# Reading substitutions in a minibinder against an EthD domain-containing protein

The surface that this minibinder covers on its target, an EthD domain-containing protein, consists mainly of two loops and a helical region. One loop presents leucine, phenylalanine and proline, the other carries an aspartate and a lysine, and the helices mix nonpolar side chains with charged ones.

Target sequence: MQKFVVVLHHPDVSSATLSPAVRNALSASGATAVSLNVDDADVAPALRFGPGAPITALVSIWTDGEPADVIPVVADAAGEPEPHAYRVTERVRLDLAPVPDGVRTDALAQIALLRRPESMSRDEYLEYWLVHHTPIAIRTQGTVAYVQNVVEDVLTASSPPVAAIVEEHFPMAALTDPHVFYGSAGDDAERARRERELMTSVSRFGADKGLDLVPTSRYSWKL

Starting binder, 92 residues: MLGLRFQLLLFKGLFEEIAEVIEKYPDLNEAQAKQAKEFFKRLQKVKKELEAVADDPDISDEEREEYQQLVAEAAELQEKFRKLLAEFEKRQ

The binder's first helix runs from the target's Glu195 and Met199 toward its loops around Phe49 and Asp208. The binder's N-terminus and second helix add further contacts. All structures and binding effects here are computed rather than measured, so they may be mistaken. Each step makes substitutions in the best design so far, called the reference, and compares the result with it.

## Step 1: R5K + L10Q

Introduced into the binder, R5K + L10Q gives a predicted affinity that is severely compromised. In the reference, binder Arg5 forms a salt bridge with target Glu195, while binder Leu10 rests against the target's Phe49, Asp208 and Leu211. The variant cannot be placed reliably. Lysine shortens the charge's reach and glutamine brings polarity to a largely nonpolar patch, so either could be responsible.

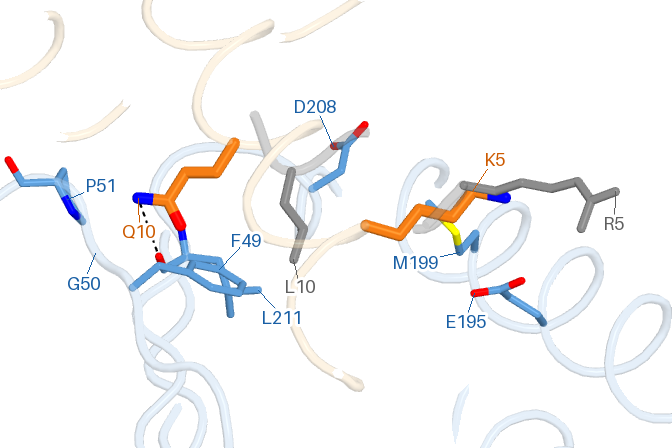
L10Q and R5K near target Phe49, Glu195, Met199 and Leu211, with old side chains gray, new ones orange and target residues blue. Only one of the repeated predictions is pictured each time, with dashes for its possible hydrogen bonds; the discussion ignores those that don't recur across predictions.

## Step 2: L9F + E17I + R42I

With L9F + E17I + R42I, the modelled affinity falls sharply. Binder Leu9 normally touches target Met199 and Asp208, and the binder's Glu17 and Arg42 hydrogen-bond to the backbone of target Gly210 and Arg48, respectively. No dependable complex emerges. Isoleucine side chains cannot form such bonds, and phenylalanine may crowd its site, but these effects cannot be separated.

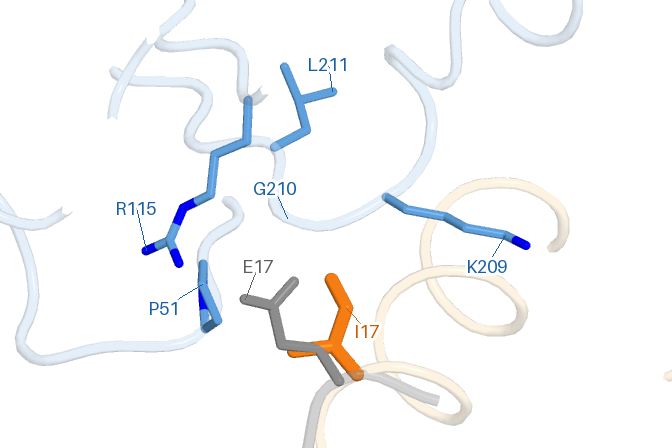
E17I, overlaid on the reference pose, near target Pro51, Lys209 and Gly210.

## Step 3: M1W + G3V + L9Y

As far as predicted binding goes, M1W + G3V + L9Y is highly detrimental. In the binder's N-terminal loop, the backbones of Met1 and Gly3 hydrogen-bond to target Ala174 and Glu195, respectively. All three substitutions add bulk at the interface, and valine also restricts the backbone. Crowding is plausible, although the variant's position is too uncertain to show it.

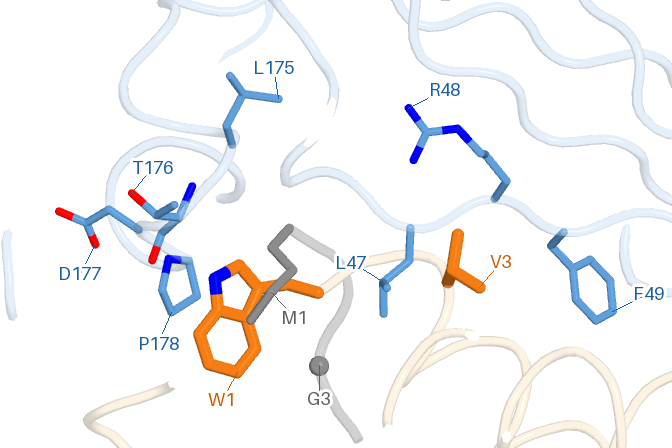
M1W and G3V beside target Leu47, Phe49, Thr176 and Pro178.

## Step 4: F6Q + L9K + L10Y

The variant under evaluation is F6Q + L9K + L10Y, and it is predicted to bind far more loosely than the reference. Binder Phe6 lies against the target's Glu195, Leu198, Met199 and Val202, forming a nonpolar face on the first helix with binder Leu9 and Leu10. Adding polar groups across that face probably spoils its packing, and no convincing arrangement remains.

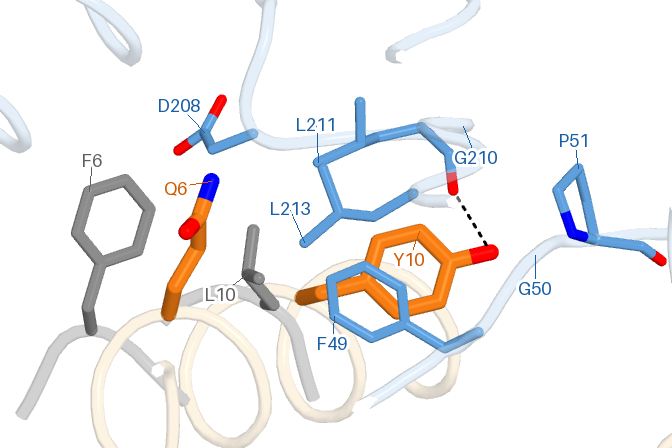
F6Q and L10Y with target Phe49, Asp208, Leu211 and Leu213.

## Step 5: F6M + I18F

Predicted affinity after F6M + I18F is greatly improved, and this variant becomes the reference. Binder Met6 gives up target Val202 but keeps the target's Glu195, Leu198 and Met199. The backbones of binder residues 4, 5 and 6 now hydrogen-bond to that glutamate, and binder Met1 gains target Pro178. Farther along the helix, binder Phe18 reaches target Pro51, whereas isoleucine had no lasting contact.

Flexible methionine may let the start of the helix, with its free NH groups, settle over the carboxylate. Aromatic rings also pack well on proline, so either substitution could supply the gain.

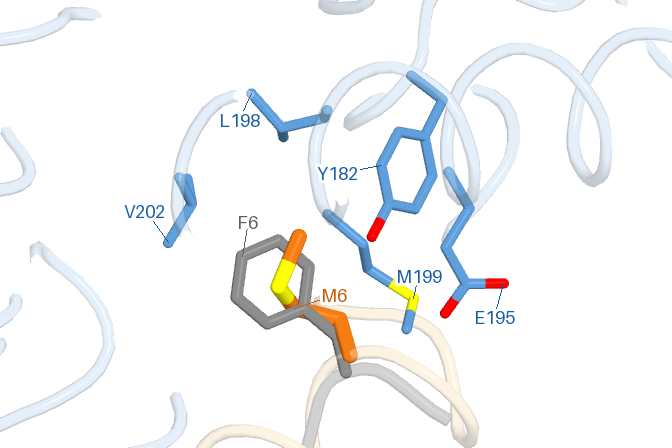
F6M among target Tyr182, Glu195, Leu198, Met199 and Val202.

## Step 6: Q7R + F11M + F39I

In the calculations, Q7R + F11M + F39I appears to compromise binding severely. All three positions face one target loop: binder Gln7 meets target Leu47, binder Phe11 meets target Phe49, and binder Phe39 covers target Phe49 and Gly50. Reshaping them together may undo the fit around this loop, though there is no trustworthy structure to confirm it.

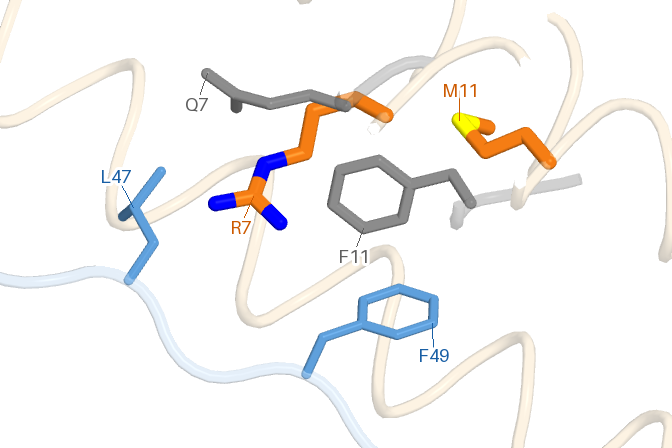
Q7R and F11M next to target Leu47 and Phe49.

## Step 7: F39M

Introduced alone, F39M gives a much weaker predicted affinity. The binder's second helix loses the ring that covers target Phe49 and Gly50, and the complex is no longer well defined. Since methionine is also nonpolar, the site seems to need more than hydrophobicity, perhaps a broad, rigid surface.

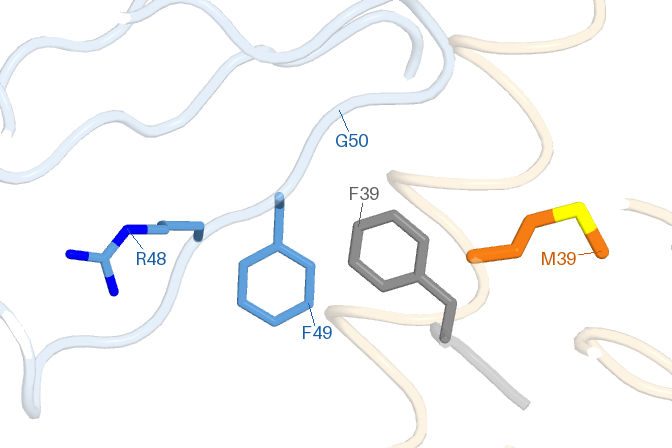
F39M, superimposed on the reference pose, beside target Arg48, Phe49 and Gly50.

## Step 8: M6F + G13N + F39M

With M6F + G13N + F39M, computed affinity drops steeply. Phenylalanine returns to the site facing target Leu198 and Met199, and asparagine adds bulk where binder Gly13 only grazes target Asp208 and Lys209. The variant has no reliable placement. Because F39M is damaging by itself, this result says little about its companions.

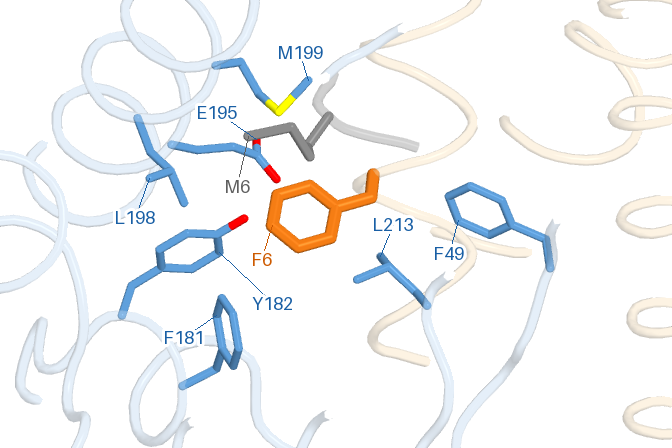
M6F among target Phe181, Tyr182, Glu195, Leu198 and Met199.

## Step 9: R5L

For modelled binding, R5L is strongly detrimental. Binder Arg5 lies along the target's Glu195, Arg196 and Met199 and pairs its charge with the glutamate. Leucine removes possible repulsion from target Arg191 and Arg196, yet leaves the binding mode unresolved. The salt bridge and arginine's long reach apparently outweigh the cost of nearby positive charges.

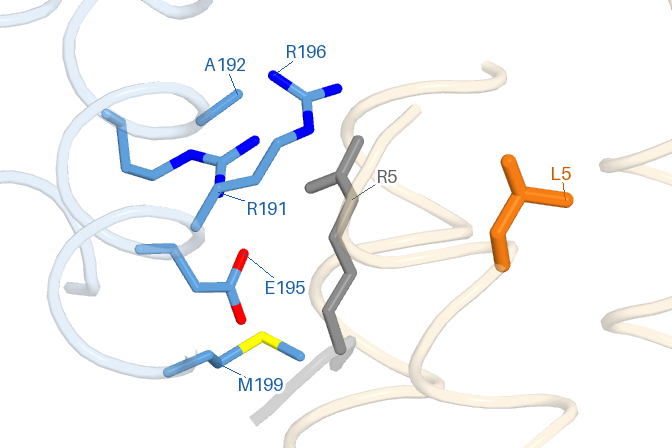
R5L, laid onto the reference pose, near target Arg191, Glu195, Arg196 and Met199.

## Step 10: M1I + F39G + E66N

Here it is M1I + F39G + E66N that is evaluated, and the result is expected to be a far looser binder. Binder Met1 touches target Leu47, Thr176 and Pro178, and Glu66, on the binder's third helix, forms a salt bridge with target Arg196. No clear complex is obtained. Deleting the binder's Phe39 ring could suffice, given step 7, but the lost charge and branched isoleucine may contribute.

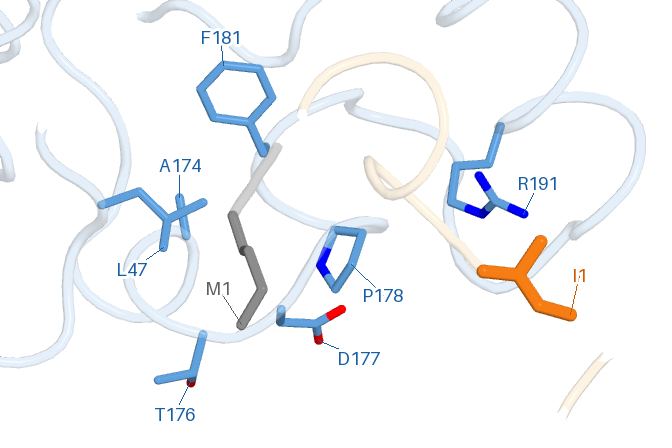
M1I, overlaid on the reference pose, with target Leu47, Ala174, Thr176 and Pro178.

## Step 11: M1W

Computed affinity after M1W is greatly reduced. The slender chain of binder Met1 fits against target Leu47, Thr176 and Pro178 while its backbone bonds to target Ala174. A rigid indole may be too wide to preserve that arrangement, but this remains an inference because the variant does not settle convincingly on the target.

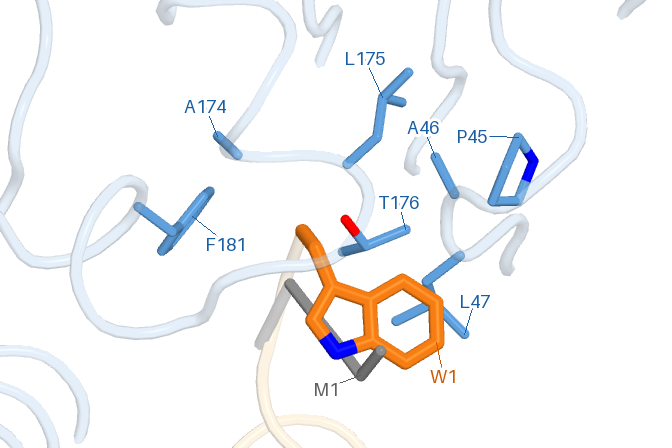
M1W near target Leu47, Ala174, Thr176 and Phe181.

## Step 12: R5I

According to the prediction, R5I appears to weaken binding drastically. Like leucine, isoleucine cannot replace the salt bridge from binder Arg5 to target Glu195, and the geometry again becomes uncertain. Both results suggest that a short nonpolar side chain is a poor match for this charged patch.

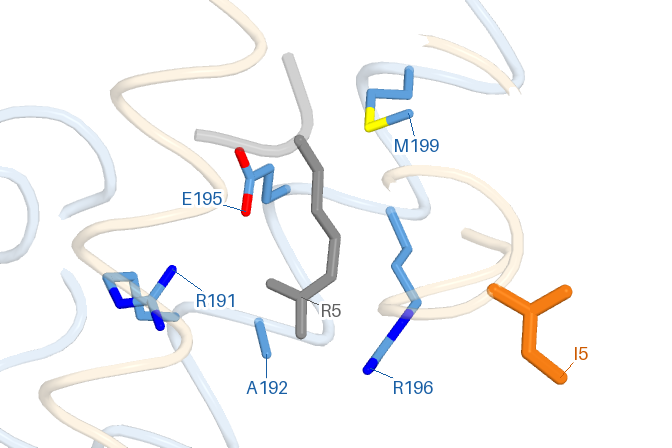
R5I, superimposed on the reference pose, beside target Arg191, Glu195, Arg196 and Met199.

## Step 13: L14M + R42W

Introduced together, L14M + R42W gives a much lower modelled affinity. Binder residue 14 shifts from target Gly50 and Pro51 to target Phe49. Binder Trp42 touches target Leu47 but lacks arginine's hydrogen bond to the backbone of target Arg48. Elsewhere, binder Arg5 loses its packing against target Arg196, as does binder Glu17 against target Pro51. The new contacts seem not to repay these losses, though neither substitution is isolated.

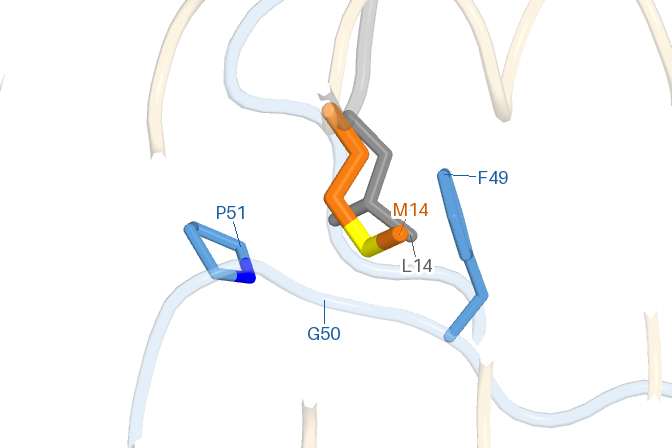
L14M against target Phe49, Gly50 and Pro51.

## Step 14: F11L

With F11L, the predicted affinity rises, and the substitution is carried into the reference. Binder Leu11 still touches target Phe49, and binder Phe39 gains contact with target Arg48. The smaller side chain may preserve nonpolar packing while letting the target loop nestle closer to the binder's second helix.

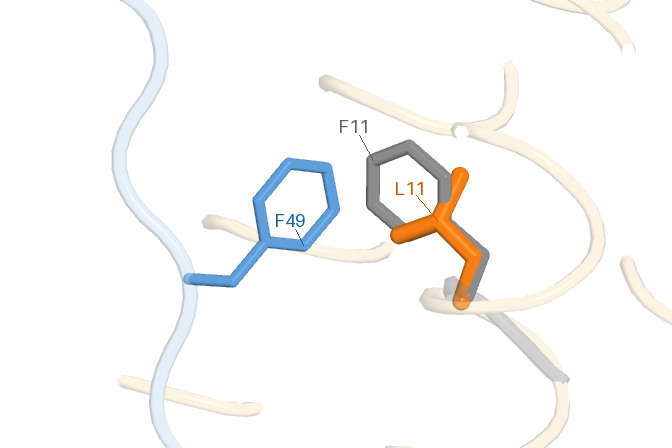
F11L beside target Phe49.

## Step 15: M1Q + E17D + N29D

As far as computed binding goes, M1Q + E17D + N29D is beneficial, and all three join the reference. Binder Gln1, similar to methionine in length, retains target Leu47, Thr176 and Pro178 and the backbone bond to target Ala174. Binder Asp17 stays against target Pro51 and makes a hydrogen bond to the backbone of target Gly210, which the previous reference lacks. Binder Arg5 also picks up packing against target Met199.

Binder residue 29, in a loop, has no persistent target contact before or after. The added hydrogen bond is a plausible explanation, but the gain belongs to the set.

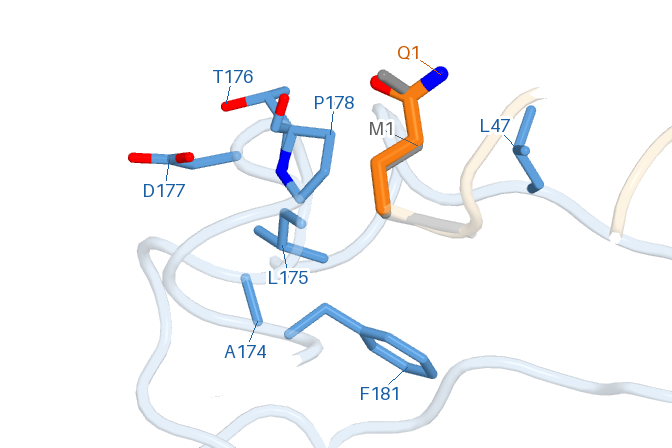
M1Q with target Leu47, Ala174, Thr176 and Pro178.

## Step 16: L9H

The substitution being evaluated is L9H, and the resulting binder is predicted to be much looser than the reference. Binder His9 keeps leucine's contacts with target Met199 and Asp208 and adds hydrogen bonds to target Ser203 and Asp208. Meanwhile the binder's N-terminus rearranges: its Gln1 leaves target Leu47, its Leu2 trades target Phe49 for Leu47, and its Gly3 bonds to target Glu195. Binder Leu14 also loses target Gly50. The new bonds may not compensate for burying a polar ring and disturbing the surrounding fit.

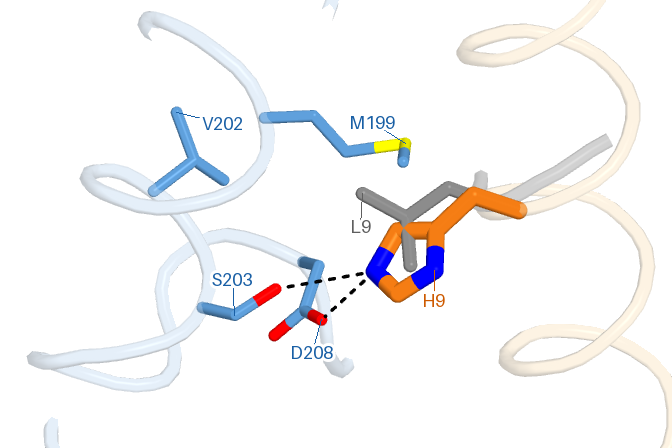
L9H among target Met199, Val202, Ser203 and Asp208.

## Step 17: L11W

Expected affinity after L11W is sharply reduced. Binder Leu11 sits against target Phe49, whereas the tryptophan variant yields no credible complex. With leucine ranking above phenylalanine and tryptophan faring poorly, space at this position is probably limited.

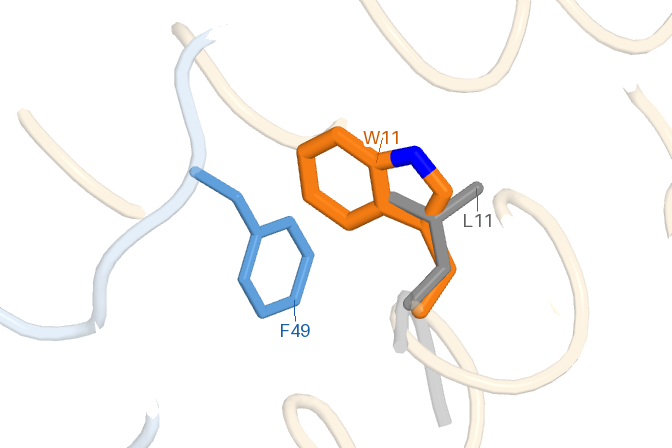
L11W next to target Phe49.

## The resulting design and what the target favors

The best design is the reference from step 15, carrying M1Q + F6M + F11L + E17D + I18F + N29D. Its predicted binding is far better than that of the start.

Final sequence: QLGLRMQLLLLKGLFEDFAEVIEKYPDLDEAQAKQAKEFFKRLQKVKKELEAVADDPDISDEEREEYQQLVAEAAELQEKFRKLLAEFEKRQ

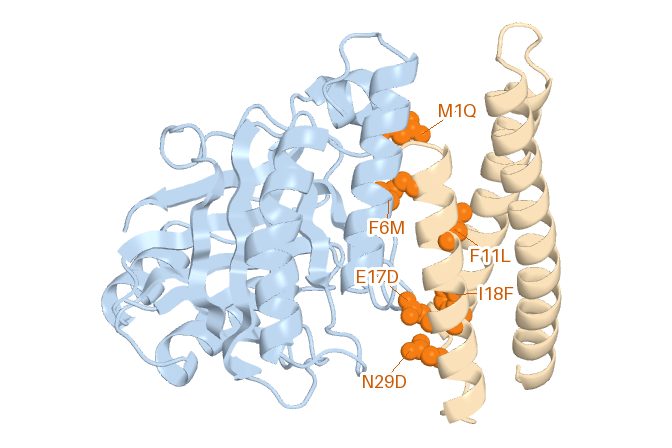
The whole final complex, with the target pale blue, the binder pale orange and side chains that differ from the start shown as orange spheres.

At the target's helical region, the predictions favor a binder helix whose first backbone groups meet target Glu195. They prefer arginine at binder position 5 for the salt bridge and leucine at 9 against target Met199. Slender side chains are accommodated nearby: methionine or glutamine at binder position 1, and methionine at 6, whose benefit is seen only together with phenylalanine at 18.

Around target Phe49 and Pro51, the favored binder offers a nonpolar cradle, with leucines at 10, 11 and 14 and aromatic rings at 18 and 39. Of these, positions 11 and 39 have the support of single substitutions. The binder's Asp17, Gln35 and Arg42 bond to the target backbone, while its Glu16 and Glu66 pair with target Lys209 and Arg196, although their individual worth is untested.

The predictions disfavor tryptophan at binder positions 1 and 11, nonpolar replacements at 5, histidine at 9 and loss of the ring at 39. Overall, they reward side chains sized to their sites, and extra bulk or extra hydrogen bonds are no guarantee of a gain.